# Designing a minibinder against a Dokdonia IPExxxVDY family protein

A tyrosine on a short helix, flanked by two more tyrosines and a run of basic residues, marks the site on our target, an IPExxxVDY family protein from Dokdonia. Tyrosine offers a partner both a ring to lie against and a hydroxyl for hydrogen bonding.

Target sequence: MGTFKLVLEDDFGYDFTLIAIHGAIESYYLAYLLNKHLKLRLKRSRNDLIISHDVIAAEFPMYEYHNEKQYTTYHLFSNLTRIKKEPADNLSSLFKTETAIERRFFLEDLPRVDYLLKIREEGSGFAKTKTLKELNQIPQIITAYTVDIEELKTKENLIFE

Starting 63-residue minibinder: SIEEAAAALTLDEAFEALEYLTKKYPSVFASGIPPDADVERYMTKEDQRIFFVAREAYLMPRN

Co-folded model of the target and the binder:
């Protein structure tokens, strides 16, 4: 005799497309390029994305656009940020102590990805194949591709509204 | 100031400023990262201000 689970629609928090973007481009300029080529209106969000590890919080700038006609929401954010750490030894330095800079990743599973584009679509207005083709035609983008979210160890970071 | 001028731009105005600059200075934007040194070296002083204001308008949070 088996146990039947009610399968909710589930993990409905993961009902979105995630695209990885490789390119040596500053975030504001990538937002501009996406607005130009994909006809979006990405704007800098008031709220950075925050990933906390112990007492250290890493903040990732984010750009957002909601298309009400197509019921589609776009979030563009960096996969890499840098945080400054104060040196631990503050009493014995004979030299000026430099602030250490450490790298933090939004998705640690994908340390080589520069940017992430999260697209949540609730209607039929989003064309994944066309969007990937347009992204890969932008000269400043090295490559763009969809990410298989189920294999990510840190996929919970992607649930931020 | 740059911040005050950027706060006065709409997103559409910042977009048009970057359209103007990328068409006028294609080699400065060819790599996708225009370092401040290249902006200062190759752009007129007026266009440098346009660039820094448009960049700030994209960088600043918007409601």
């Amino acid at each position: 005799m088996g146990t039947f689970k009610l399968v909710l629609e589930d993990d409905f928090g993961y009902d979105f497309t995630l695209i990885a973007i490789h390119g040596a481009i500053e975030s504001y300029y990538l937002a501009y390029l996406l607005n130009k080529h994909l006809k979006l209106r990405l704007k800098r969000s008031r709220n950075d994305l925050i990933i906390s590890h112990d007492v250290i919080a890493a903040e990732f700038p984010m750009y957002e656009y909601h298309n009400e006609k197509q019921y589609t929401t776009y979030h563009l954010f960096s996969n890499l940020t840098r945080i400054k750490k104060e040196p631990a030894d503050n009493l014995s330095s004979l030299f000026k102590t430099e602030t250490a800079i450490e790298r933090r990743f939004f998705l640690e599973d994908l340390p080589r990805v520069d940017y992430l584009l999260k697209i949540r679509e609730e209607g039929s207005g989003f064309a994944k194949t066309k969007t990937l083709k347009e992204l890969n035609q932008i000269p400043q983008i090295i490559t763009a591709y969809t990410v298989d979210i189920e294999e990510l160890k840190t996929k919970e970071n992607l649930i931020f509204e | 100031s740059i911040e005050e001028a950027a706060a006065a731009l709409t997103l559409d105005e910042a977009f048009e400023a970057l359209e103007y600059l990328t068409k006028k200075y294609p080699s400065v934007f060819a790599s996708g990262i225009p370092p401040d040194a290249d902006v200062e070296r190759y752009m007129t002083k007026e266009d440098q201000r346009i660039f820094f204001v448009a960049r700030e308008a994209y960088l600043m949070p918007r409601n």

All structures and binding outcomes here come from computation, and none has been measured. Each step mutates the parent sequence, the best binder so far, and is compared with it. Residues belong to the binder unless labelled as the target's.

## Step 1: F15->M and L18->A

F15 lies against target Y32, N35 and K36, and L18, one helical turn away, also touches target Y32. The double mutation is strongly disfavored by the calculation. No reliable complex emerges, so new contacts cannot be assigned. Shrinking both side chains may strip too much hydrophobic cover from the tyrosine.

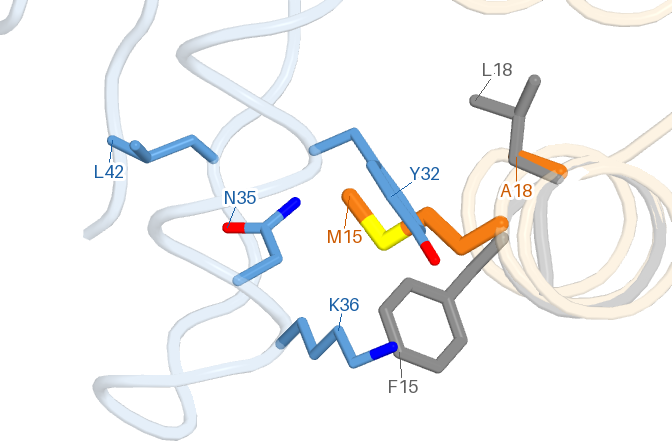
F15->M and L18->A, overlaid on the earlier pose near target Y32, N35 and K36, with old side chains gray, new ones orange and target residues blue. Each close-up shows one of several predicted models, with close polar atoms joined by dashes; the text goes by what most predictions agree on, which may be fewer bonds.

## Step 2: L18->M and E19->D

L18 touches target Y32, while E19 hydrogen-bonds to that tyrosine and forms a salt bridge with target K36. The variant ranks about level with the parent sequence, which stays. M18 reaches target Y29 as well as Y32, and the shorter D19 keeps both polar bonds but loses its packing. The essential chemistry appears preserved.

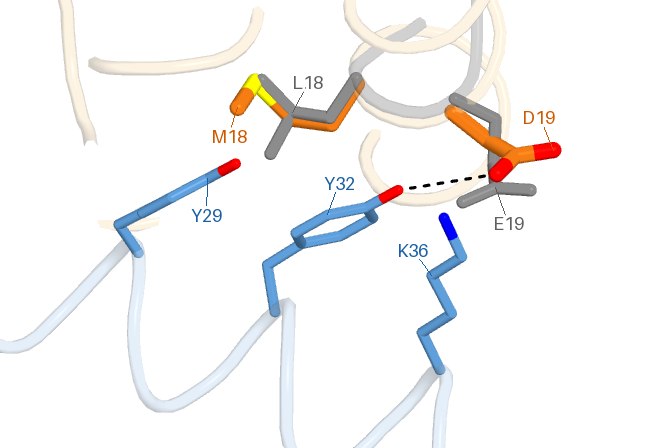
L18->M and E19->D beside target Y29, Y32 and K36.

## Step 3: R55->K

R55, in helix 5, rests on target Y28. Predicted binding is essentially unchanged, and the mutation is not kept. Lysine meets the same ring, suggesting that either long side chain can supply this contact.

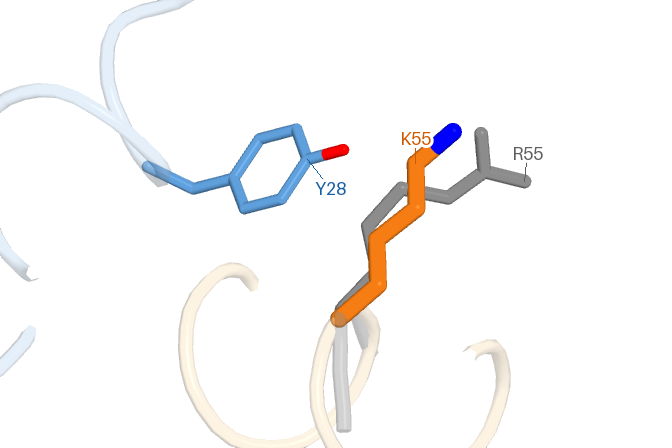
R55->K beside target Y28.

## Step 4: L18->M and T22->D

Both helix 2 residues touch target Y32, and T22 also hydrogen-bonds to it. The pair is predicted to improve binding, and the variant becomes the parent sequence.

M18 and D22 preserve those contacts, and D22 adds a salt bridge to target K36. E19 gives up its two polar bonds, while F29 gains a backbone hydrogen bond to target Q140. An acid may be better placed at 22 than at 19, though this step cannot separate the two mutations.

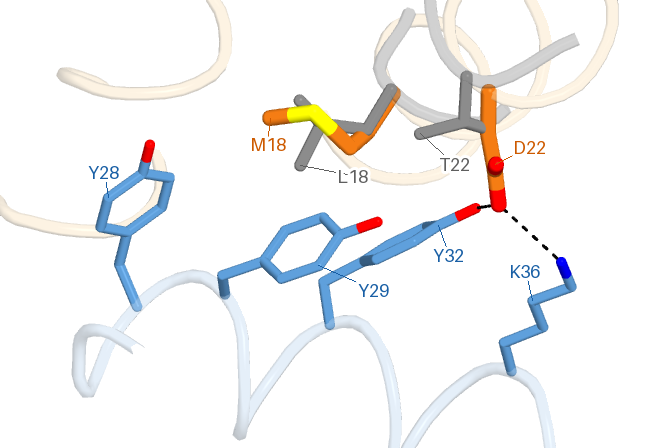
L18->M and T22->D near target Y28, Y29, Y32 and K36.

## Step 5: M18->Y and N63->L

M18 sits against target Y32, and the terminal N63 hydrogen-bonds to target R46 and, through a backbone bond, to target K43. This variant ranks far lower. Y18 touches target Y28 and Y32, but D22 loses its bond to the latter, and L63 no longer hydrogen-bonds to target R46. Crowding by the new ring, the lost polar contact in the tail, or both could be responsible.

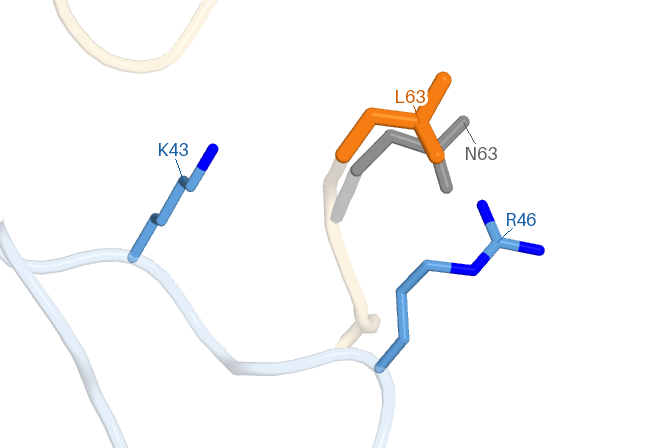
N63->L beside target K43 and R46.

## Step 6: L11->V and F15->L

L11 lies along target R41 and K43, and F15 covers target Y32, N35 and K36. The calculation shows no clear preference, so the parent sequence stands. Both replacements keep those partners, and L15 also reaches target R41. Branched hydrophobic side chains seem adequate here, at least in combination.

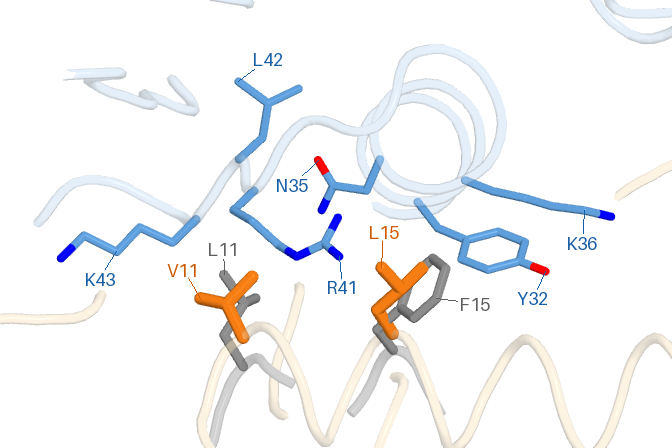
L11->V and F15->L near target Y32, N35, K36, R41 and K43.

## Step 7: F15->D and Y58->H

F15 contacts target Y32, N35 and K36, while Y58 nestles against target Y28, A31 and Y32. The pair is computed to be unfavorable. D15 hydrogen-bonds to target N35 but leaves target K36. H58 keeps a backbone bond to target Y63 but loses target A31 and Y32. The new polar bond probably cannot repay the lost packing.

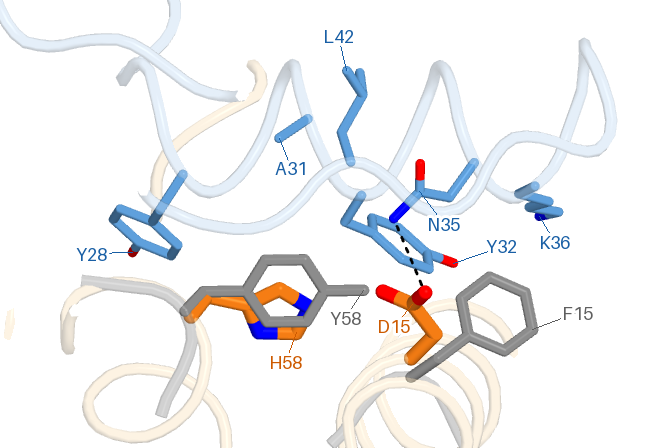
F15->D and Y58->H near target Y28, A31, Y32, N35 and K36.

## Step 8: D12->G

D12 forms a salt bridge with target R41. The mutation is predicted to impair binding. Glycine makes no lasting contact, so the missing charge pair is the likely cause, although its flexibility may also loosen helix 2.

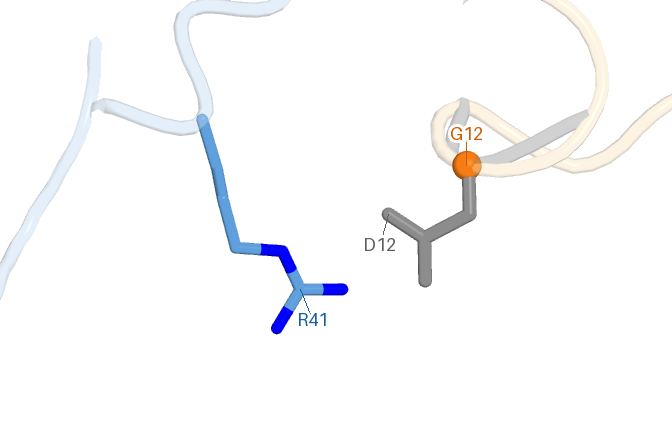
D12->G beside target R41.

## Step 9: L11->Y

L11 leans on target R41 and K43, whose charged tips sit on hydrocarbon stems. The calculation strongly disfavors the mutation. Y11 retains only target K43, and the binder's tail trades several contacts for a backbone bond to target R46. The ring may be too bulky to sit where leucine does.

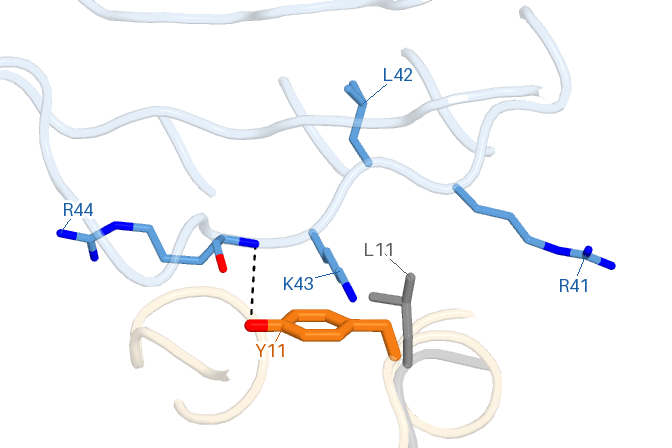
L11->Y near target R41, L42, K43 and R44.

## Step 10: D22->V

D22 hydrogen-bonds to target Y32 and pairs with target K36. The variant ranks lower. Valine still touches the tyrosine but can make neither polar bond. E19 resumes its hydrogen bond to target Y32, apparently without making up the loss, which supports a role for the carboxylate at 22.

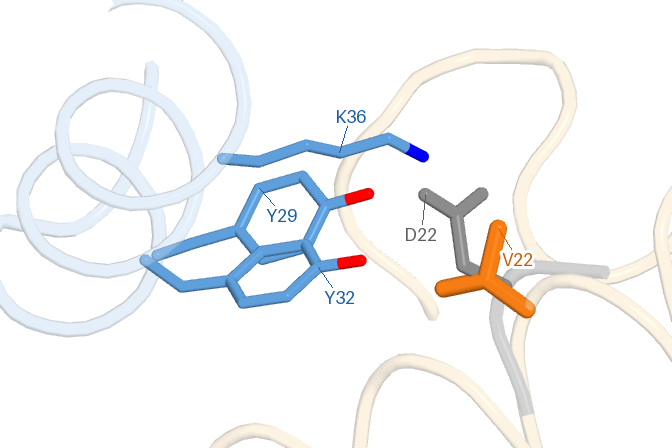
D22->V beside target Y29, Y32 and K36.

## Step 11: K23->N

K23, in helix 2, has no persistent contact with the target. The mutation is computed to be roughly neutral and is not carried forward. Asparagine finds no partner either, as expected for a position outside the interface.

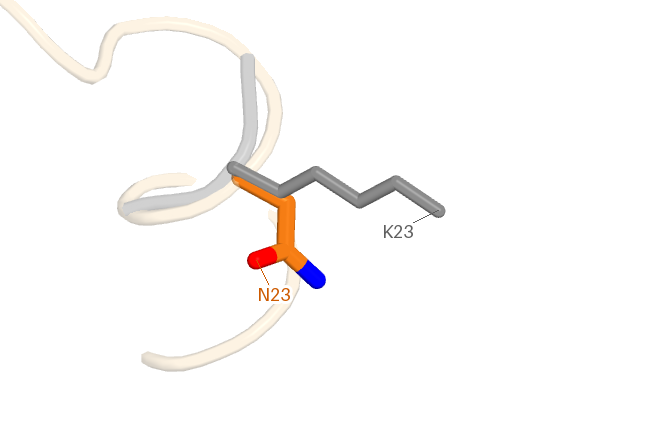
K23->N, with no target residue near enough to draw.

## Step 12: L21->V

L21 also lies in helix 2 without a regular target partner. The mutation is strongly favored by the calculation and joins the parent sequence.

V21 itself stays off the target, but its neighbors gain contacts: M18 meets target Y28, E19 touches target Y32, and D22 hydrogen-bonds to target Y29. The smaller side chain may let the helix settle differently against the tyrosines, an indirect effect that the contacts suggest but do not prove.

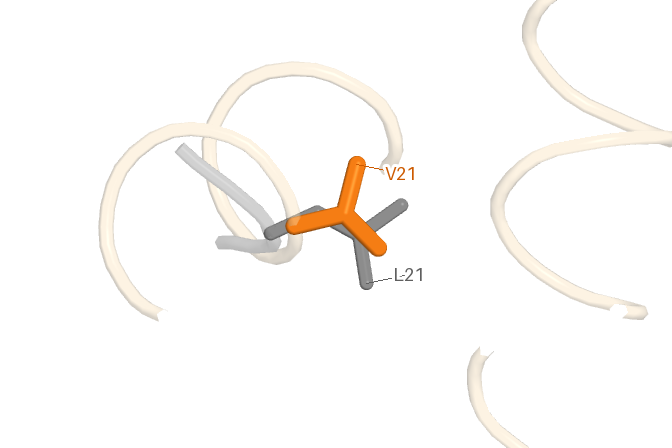
L21->V, with no target residue close enough to show.

## Step 13: I33->A

The loop residue I33 touches target A24, I25 and E26. The ranking hardly moves, and the parent sequence is retained. A33 contacts target E26, Y28 and Y29, while the bonds from D22 to target Y29 and from G32 to target E26 disappear. The loop may have an alternative fit of similar quality.

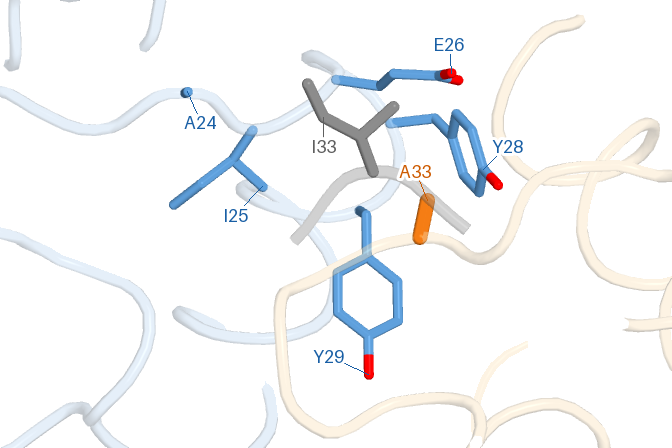
I33->A near target A24, I25, E26, Y28 and Y29.

## Step 14: L59->I

L59 touches target Y28 and makes a backbone hydrogen bond to target R44. Predicted binding stays about the same, so leucine remains. Isoleucine keeps both interactions, which probably explains the tolerance, although Y58 slips off target Y28.

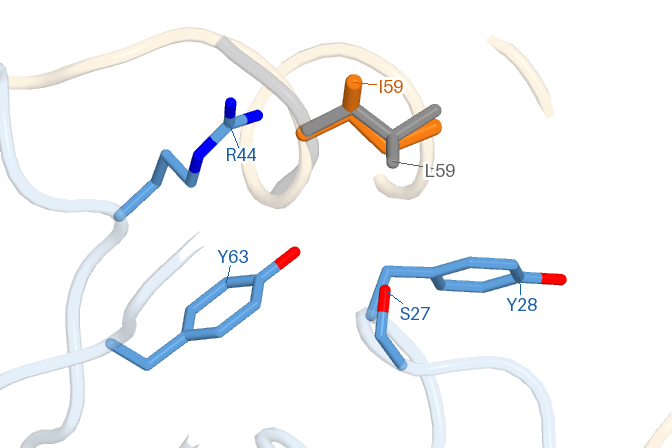
L59->I near target Y28, R44 and Y63.

## Step 15: R55->K and P61->L

R55 meets target Y28, and P61 in the tail lies against target R44 and R46. The pair is predicted to impair binding severely. Both replacements keep their partners, but contacts fade elsewhere, including D22's bond to target Y29. Since R55->K alone is neutral in an earlier parent sequence, suspicion falls on P61->L, perhaps because proline's rigidity shapes the tail.

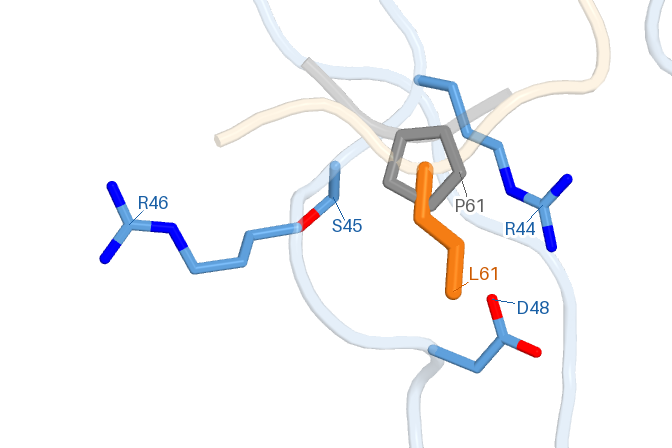
P61->L beside target R44, S45 and R46.

## Step 16: D22->W and S31->K

D22 bonds to target Y29, Y32 and K36, whereas the loop residue S31 only grazes target A24 and Q140. The variant ranks much lower. W22 touches only target Y29, K31 has no stable partner, and F29 leaves target Y29. Losing the polar network fits the valine result, though S31->K may contribute.

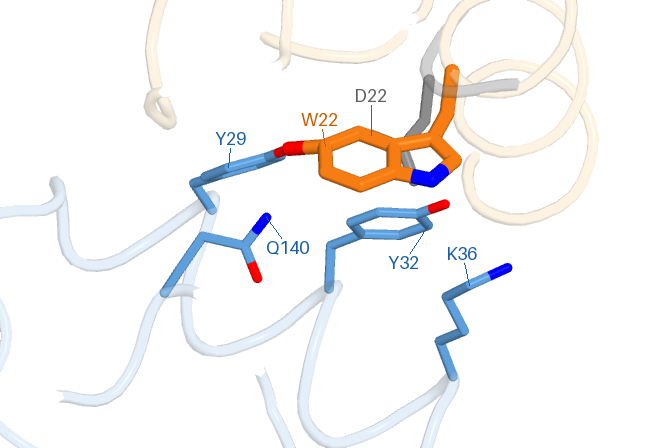
D22->W near target Y29, Y32, K36 and Q140.

## Step 17: L11->A

L11 spans target R41 and K43. The mutation is computed to be highly unfavorable. Alanine touches only target K43, and distant hydrogen bonds to target Y29 and E26 vanish. Alanine and tyrosine both lose target R41 while the tolerated valine keeps it, suggesting a need for a medium-sized hydrophobic side chain.

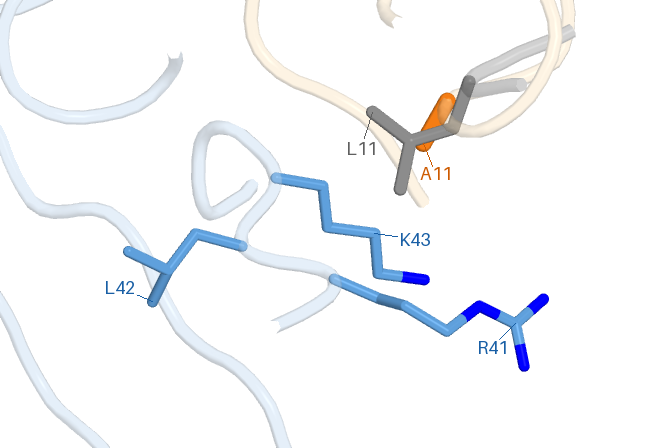
L11->A beside target R41, L42 and K43.

## Step 18: Y58->W and N63->R

Y58 contacts target Y28, A31 and Y32, and N63 hydrogen-bonds to target R46. The variant ranks about even with the parent sequence and is not adopted. W58 exchanges target Y28 for target N35, while R63 loses the hydrogen bond and brings a like charge near target R46. The two effects may be small or may cancel.

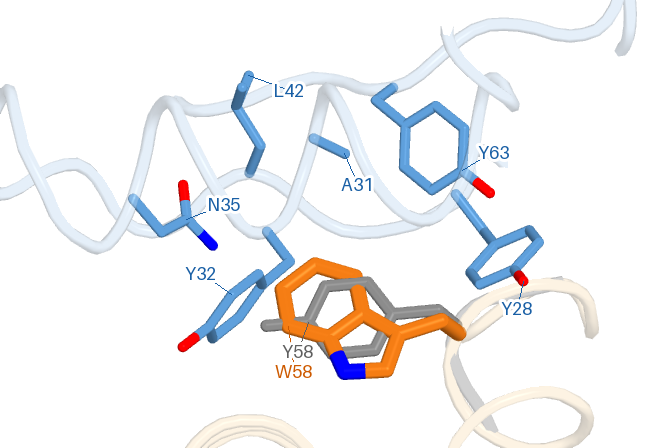
Y58->W near target Y28, A31, Y32 and N35.

## What this target wants from a binder

The best design carries L18->M, L21->V and T22->D. It ranks far above the start, and its interface is predicted with confidence.

Final sequence: SIEEAAAALTLDEAFEAMEYVDKKYPSVFASGIPPDADVERYMTKEDQRIFFVAREAYLMPRN

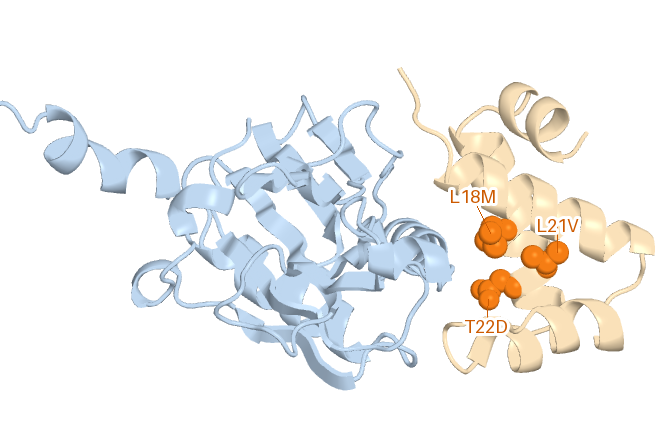
The final complex, with the target pale blue, the binder pale orange and side chains that differ from the start as orange spheres.

The predictions favor hydrophobic cover over target Y28, Y29 and Y32, supplied here by F15, M18, F29, F51, Y58 and L59. They favor aspartate at 22, bonding to target Y29, Y32 and K36, and at 12, pairing with target R41. Position 11 suits leucine or a similar branched residue. Valine is preferred to leucine at 21, despite lying off the interface. The tail hydrogen-bonds along target K43, R44 and R46 and probably benefits from proline at 61.

Conservative swaps at 55 and 59 are computed to matter little, as is trimming I33. The predictions argue against a tiny or bulky aromatic residue at 11 and against removing the acid at 12 or 22. Less certainly, because the mutations come in pairs, they also discourage alanine or tyrosine at 18 and smaller polar residues at 15 and 58.